User: The target is a DUF2914 domain-containing protein from Myxococcota.

Target sequence: MKSTRWIVMGLCLALSSTAFAEAAKGDVAAEVKAGTGVEKRAVVGEGTTFPAGTTVWVWSRVKGAEGSVKHVWKRDGNPVWTATLRVGSRLWSTQSRRTIPKAGAWEVDVQTADGASIGTIAFTVQ

Starting nanobody, numbered sequentially along the chain: EVQLVESGGGLVQAGGSLRLSCVASGIDFEKSVLAWYRQPPGNERDWVATIDSEDSVEADSVKGRFTVSRDNAKNTLYLQMNSLEPEDTATYYCWDQNDEIWGQGTLVTVSS

In silico complex, binder last:
Amino acid sequence: MKSTRWIVMGLCLALSSTAFAEAAKGDVAAEVKAGTGVEKRAVVGEGTTFPAGTTVWVWSRVKGAEGSVKHVWKRDGNPVWTATLRVGSRLWSTQSRRTIPKAGAWEVDVQTADGASIGTIAFTVQ
Amino acid sequence: EVQLVESGGGLVQAGGSLRLSCVASGIDFEKSVLAWYRQPPGNERDWVATIDSEDSVEADSVKGRFTVSRDNAKNTLYLQMNSLEPEDTATYYCWDQNDEIWGQGTLVTVSS
């Protein structure tokens, strides 16, 4: 059976707009956004590029999970901080924040308590 | 000022149905995340159902029997409760996740 080069075939096109459709089948998923604030559990100043010194907020809308989720903050691919956040029902928004003094490439990975990735956001600080 | 007012509770026999209402004022209803919780006598508040502008989810314990819905024109959240069981006896509360405000509750008693 020929399977050697199939690992590289990406499924990028199918994931961006249908993540919540698969959550409707009972899958756990999160919509993730970054911004300059969160007010009444909604992101403010949404973007993916921020000046150095910005307090960047990462907001997630979590469907299908209860108890807790994690925001794993990564700089240049390396985890530097994990926020553990309460999820009070199976449709819940929560957020974490960090003031970032220097330029860098950032990613926040939203994970279930068991460590499964359910959504991500990437942003840069310049 | 944010206010949530529940109604529609009462005494019902097992197997019966009720529809609860929660009228909201002082919020952006269409963009709000709204929920039903219940508190059985002598117990903690338990999550029942949540609805936002895109989705709704009911707790596994009530799935298939309870349905959360909303009417944006009336600023009203609903809970349709079918096939009621004595363990559904509780005070039912409306909750606004965005403002973190509770209603005062409406009592549902299910007799066997």
């Amino acid at each position: 059976m020929k399977s050697t080069r199939w690992i590289v075939m990406g499924l990028c096109l199918a994931l961006s707009s249908t993540a919540f459709a698969e959550a409707a089948k009972g899958d756990v998923a999160a919509e993730v956004k970054a911004g300059t604030g969160v007010e009444k559990r909604a992101v403010v100043g949404e973007g993916t590029t921020f000046p150095a010194g910005t307090t960047v907020w990462v907001w997630s809308r979590v469907k299908g999970a209860e108890g807790s989720v994690k925001h794993v903050w990564k700089r240049d691919g390396n985890p530097v901080w994990t926020a553990t956040l309460r999820v009070g029902s199976r449709l819940w928004s929560t957020q974490s924040r960090r003031t970032i003094p220097k330029a860098g490439a950032w990613e926040v990975d939203v994970q279930t308590a068991d460590g499964a990735s359910i959504g991500t956001i990437a942003f840069t600080v310049q | 000022e944010v206010q949530l007012v529940e109604s529609g509770g009462g005494l019902v026999q097992a197997g019966g149905s009720l529809r609860l209402s929660c009228v909201a004022s002082g919020i952006d209803f269409e963009k709000s995340v709204l929920a039903w919780y219940r508190q059985p006598p002598g117990n903690e508040r338990d999550w029942v159902a949540t609805i936002d502008s895109e989705d709704s989810v009911e707790a596994d314990s009530v799935k298939g029997r309870f349905t959360v819905s909303r009417d944006n024109a009336k600023n009203t959240l609903y809970l349709q409760m079918n096939s009621l069981e004595p363990e559904d006896t509780a005070t039912y509360y409306c909750w606004d996740q965005n403002d973190e405000i509770w209603g005062q509750g409406t009592l549902v008693t299910v007799s066997s």

All structures and binding outcomes here come from computational prediction, not from measurement.

Suppose D52Y is introduced into the binder's CDR2. What happens to its binding?

Model: It is predicted to weaken sharply. D52 forms a salt bridge with the target's R61 and rests against its L91. Tyrosine removes the charge and adds a bulky ring, either of which could explain why no reliable binding pose emerges. The starting sequence remains the working design.

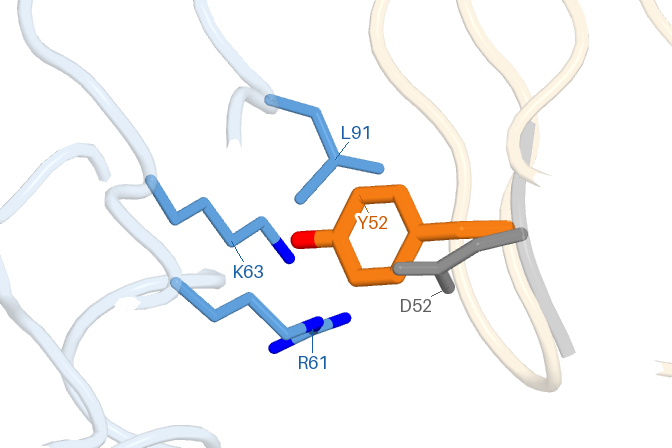
D52Y overlaid on the earlier pose near target R61, K63 and L91, with the old side chain gray, the new one orange and target residues blue. Throughout, dashed lines are the polar contacts of just the one model drawn; a bond that most other predictions lack is treated as absent in the text.

User: Is binding preserved with Q97E, in CDR3?

Model: No, predicted binding falls steeply. Q97 lies against the target's R41 and W92, makes a backbone hydrogen bond with R41, and hydrogen-bonds to the backbone of L91 and S93. Glutamate has a similar shape but cannot donate side-chain hydrogen bonds, which may be why the complex can no longer be modelled with confidence.

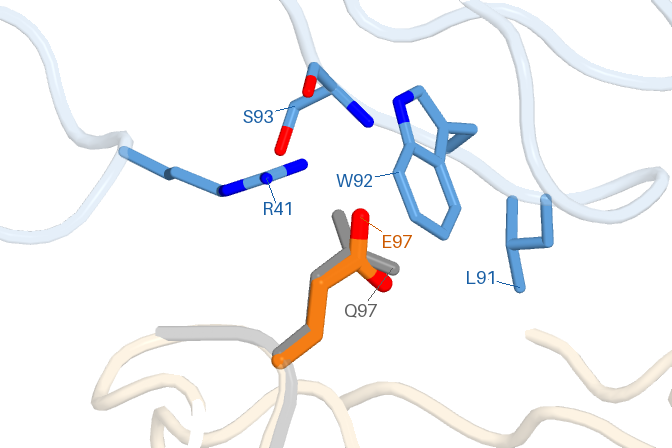
Q97E overlaid on the earlier pose, with target R41, L91, W92 and S93.

User: True or false: T50R, in CDR2, boosts affinity.

Model: False; predicted affinity drops a long way. T50 hydrogen-bonds to the target's S89 and touches L91. Arginine gives no dependable pose, probably because it is too long for this spot and brings positive charge to an already basic surface.

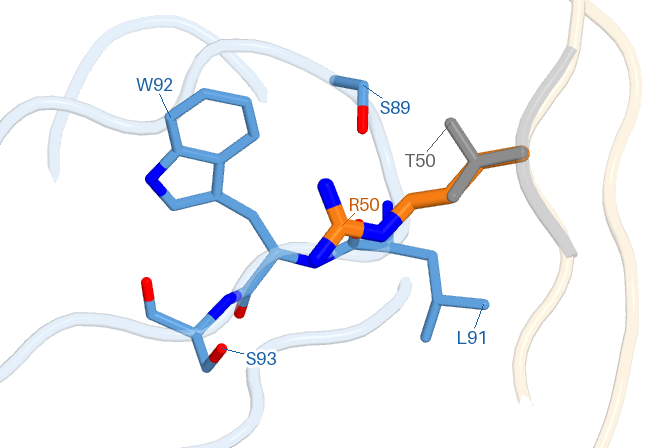
T50R overlaid on the earlier pose, with target S89, L91, W92 and S93.

User: What would V33T, in CDR1, do to binding?

Model: It would likely improve it, and this becomes the working design. Valine and threonine both only graze the target's L91, so the contacts don't explain the gain. The mutation keeps the small, branched shape and replaces a methyl with a hydroxyl.

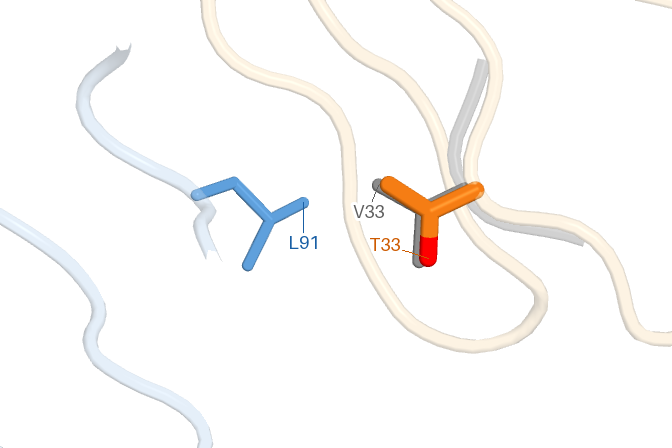
V33T beside target L91.

User: Does binding hold up with V57Y, in CDR2?

Model: Yes, it is predicted to be essentially unchanged. V57 sits against the target's R90 and L91, and tyrosine extends that contact to K63 and G64. Meanwhile the binder's D55 trades its packing against K63 for packing against L91. The wider contact brings no clear benefit, so the working design keeps valine.

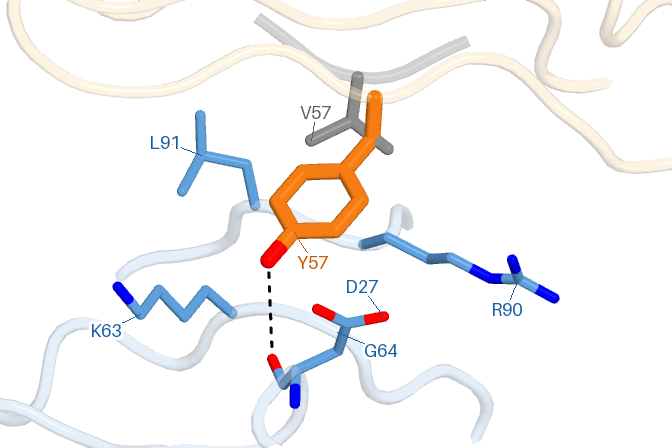
V57Y with target D27, K63, G64, R90 and L91.

User: True or false: T50H raises affinity.

Model: False; computed affinity is much lower. Where threonine fits against the target's S89 and L91, histidine yields no trustworthy pose. It is shorter than arginine and usually uncharged, so bulk looks like the shared problem.

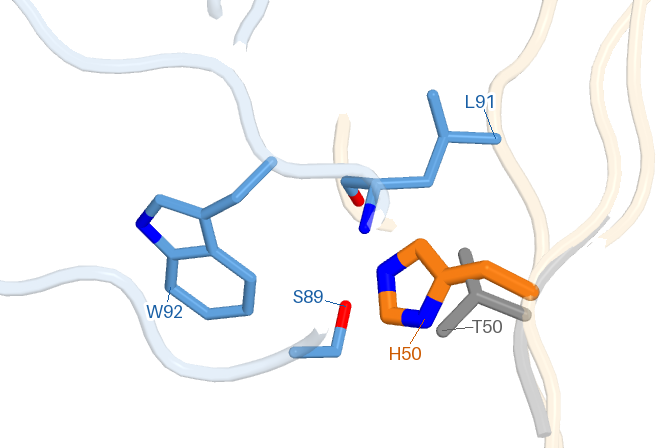
T50H with target S89, L91 and W92.

User: Suppose the binder carries Q97S. What happens?

Model: Binding probably weakens greatly, and the model finds no convincing complex. Serine can donate a hydrogen bond, but it is presumably too short to lie along the target's R41 and W92 and reach the S93 backbone as glutamine does. Together with Q97E, this suggests that both length and the amide matter.

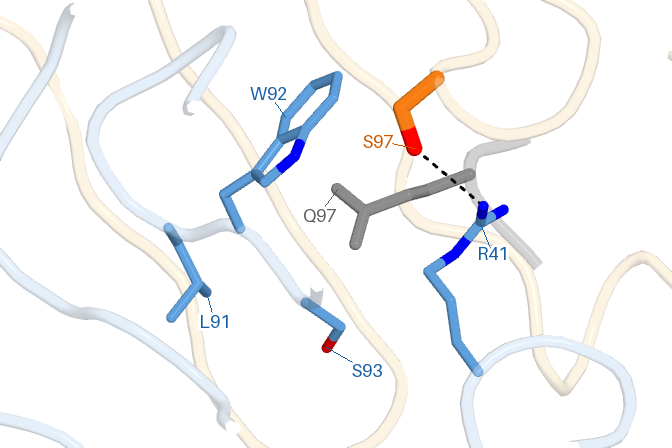
Q97S with target R41, L91, W92 and S93.

User: Is binding preserved in the T50V variant?

Model: Preserved and improved, according to the prediction. Valine gives up the hydrogen bond to the target's S89 but stays against L91, and the binder's framework residue W47 gains a hydrogen bond to the target's E66. A nonpolar side chain of threonine's size plausibly suits the neighboring leucine better. T50V joins V33T in the working design.

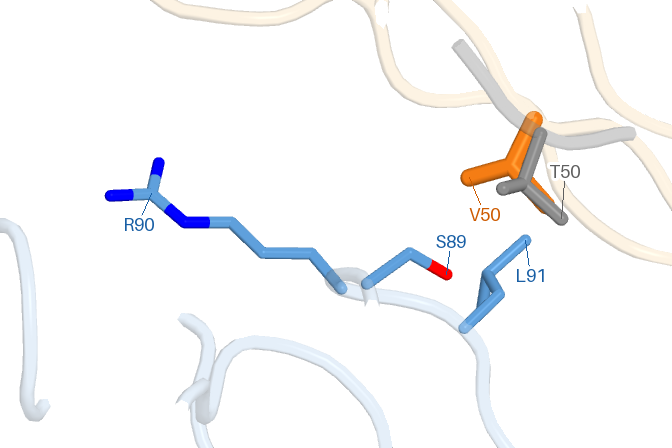
T50V with target S89, R90 and L91.

User: True or false: D52F strengthens binding.

Model: False; binding is expected to be far weaker. Phenylalanine cannot replace aspartate's salt bridge with the target's R61, and no reliable pose is found. Both rings tried here remove charge and add bulk, so the two effects can't be separated.

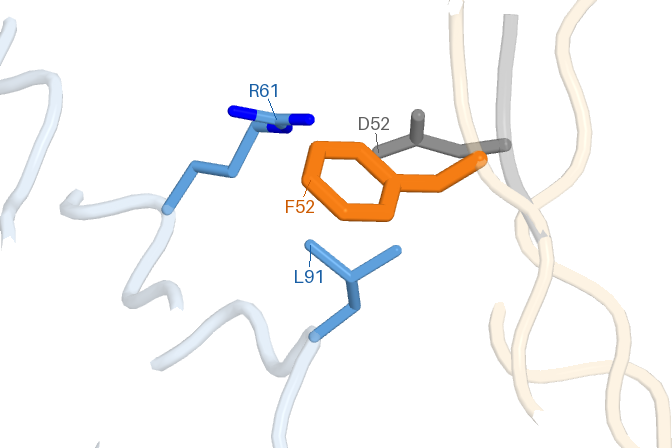
D52F overlaid on the earlier pose, with target R61 and L91.

User: What happens if E100Q is introduced into CDR3?

Model: Binding would probably weaken. E100 makes a salt bridge with the target's R41, whereas glutamine hardly reaches it, and the binder's Q97 also loses its backbone hydrogen bond to R41. Since the two side chains are similar in size, the charge seems to be what holds this arginine against the loop.

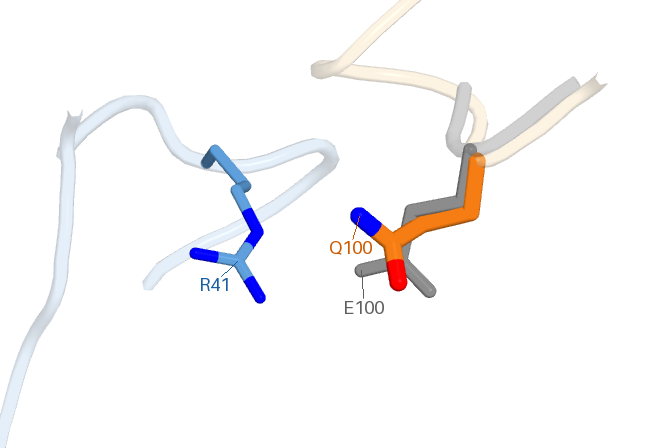
E100Q beside target R41.

User: Is binding maintained with N98S, also in CDR3?

Model: No, the prediction is that it's reduced. N98 rests on the target's K40 and hydrogen-bonds to its backbone. The shorter serine loses that bond and only brushes the lysine, which likely accounts for the decline.

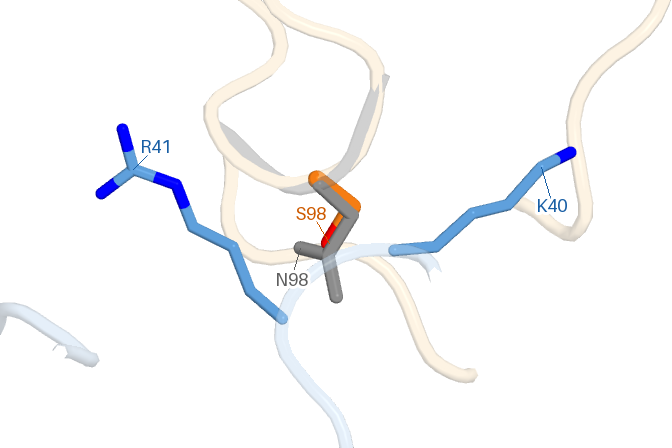
N98S with target K40 and R41.

User: True or false: N98A boosts affinity.

Model: False; modelled affinity falls markedly. Alanine still lies against the target's K40, but its side chain cannot hydrogen-bond to the backbone there. Touching the lysine is apparently not enough, though the contacts don't show why alanine fares worse than serine.

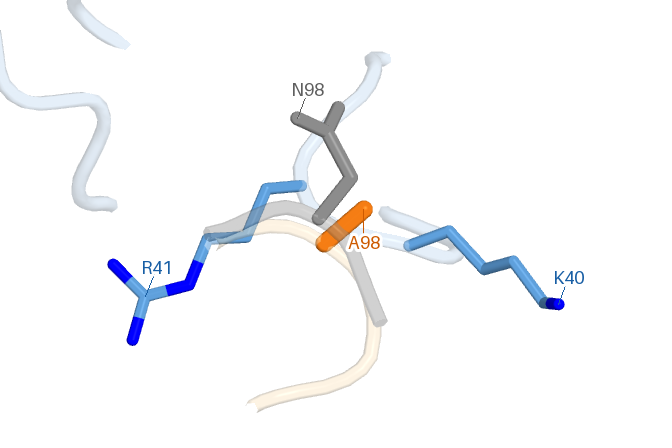
N98A with target K40 and R41.

User: Suppose I51V is made in CDR2. How does binding respond?

Model: Probably with little change at all. Isoleucine and valine each make only marginal contact with the target's L91, so removing one carbon seems to matter little. The working design retains I51.

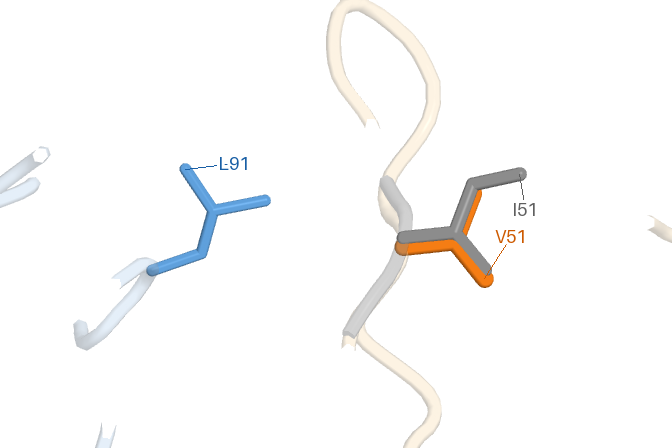
I51V beside target L91.

User: Is binding preserved with V50I?

Model: No, a large loss is predicted. Valine nestles against the target's L91, but with isoleucine, just one carbon larger, there is no credible pose. Arginine, histidine and isoleucine differ in chemistry yet all exceed valine in size, which points to a tight space.

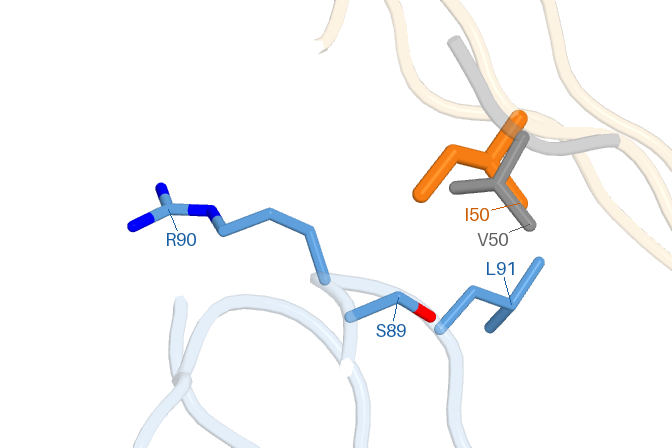
V50I with target S89, R90 and L91.

User: True or false: N98Y increases affinity.

Model: False; predicted affinity is far lower. Tyrosine contacts both K40 and R41 on the target, but asparagine's hydrogen bond to the K40 backbone disappears, as does the backbone bond from the binder's Q97 to R41. All three replacements at 98 lose the K40 bond, suggesting that it matters more than added surface.

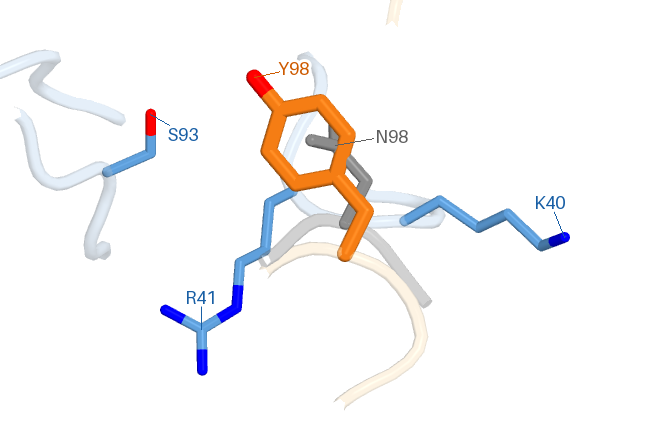
N98Y with target K40, R41 and S93.

User: What would T33F do to binding?

Model: It would likely weaken it severely. Threonine only skims the target's L91, yet phenylalanine leaves the binder without a well-defined pose. Light contact need not mean spare room, and the ring may crowd the target or the binder's own loops.

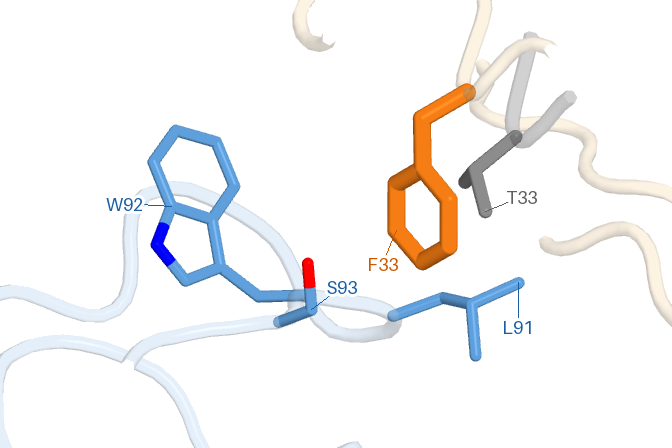
T33F with target L91, W92 and S93.

User: Is binding preserved if V57Y is made in the current working design, with V33T and T50V?

Model: Preserved and improved in the prediction, so it is carried forward. Tyrosine again keeps valine's contacts with the target's R90 and L91 and adds K63 and G64, while the binder's D55 stops packing against K63. The only sequence difference from the earlier V57Y design is T50V, so the benefit may depend on position 50, although tyrosine's own contacts don't reveal how.

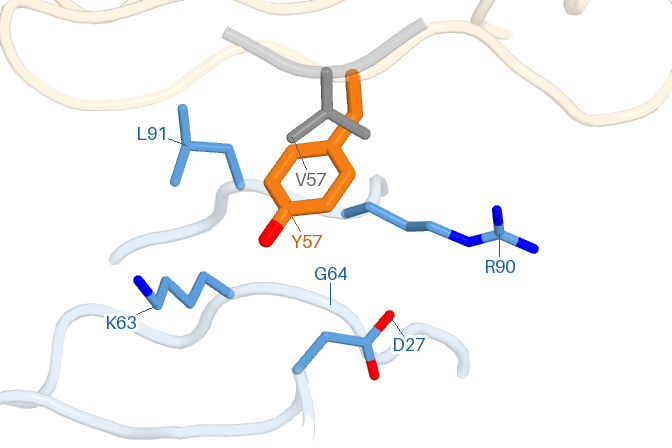
V57Y with target D27, K63, G64, R90 and L91.

User: Which design is best overall, and what does this target want from a binder?

Model: The best combines V33T, T50V and V57Y. It has a confidently modelled interface and is predicted to bind far better than the start.

Final sequence: EVQLVESGGGLVQAGGSLRLSCVASGIDFEKSTLAWYRQPPGNERDWVAVIDSEDSYEADSVKGRFTVSRDNAKNTLYLQMNSLEPEDTATYYCWDQNDEIWGQGTLVTVSS

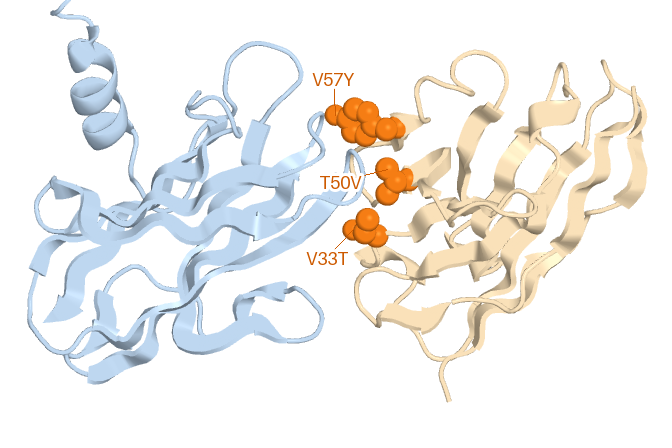
The final complex, with the target pale blue, the binder pale orange and side chains that differ from the start as orange spheres.

The predictions favor acidic side chains facing this basic surface. The binder's D52 pairs with the target's R61 and its E100 with R41, and every replacement tried at either position lowers predicted binding. Binder residues E54 and D55 also meet R61, D55 meets K63, D60 meets R90 and D99 meets K40, though these are untested by mutation.

In CDR3, they favor the amides of Q97 and N98, which hydrogen-bond to the target's backbone at L91 and S93 and at K40, respectively. Alongside, the binder's untested W95 and W47 cover the target's W92 and its S89 and R90.

Around the target's L91, they favor small, branched side chains: valine at binder position 50 and threonine at 33, with isoleucine or valine tolerated at 51. Position 57 has room for a tyrosine reaching the target's K63 and G64, with a predicted gain seen only alongside V50.

The changes to avoid, on these predictions, are anything larger than valine at 50, aromatic rings at 33 or 52, losing the negative charge at 52 or 100, and replacing the amide at 97 or 98.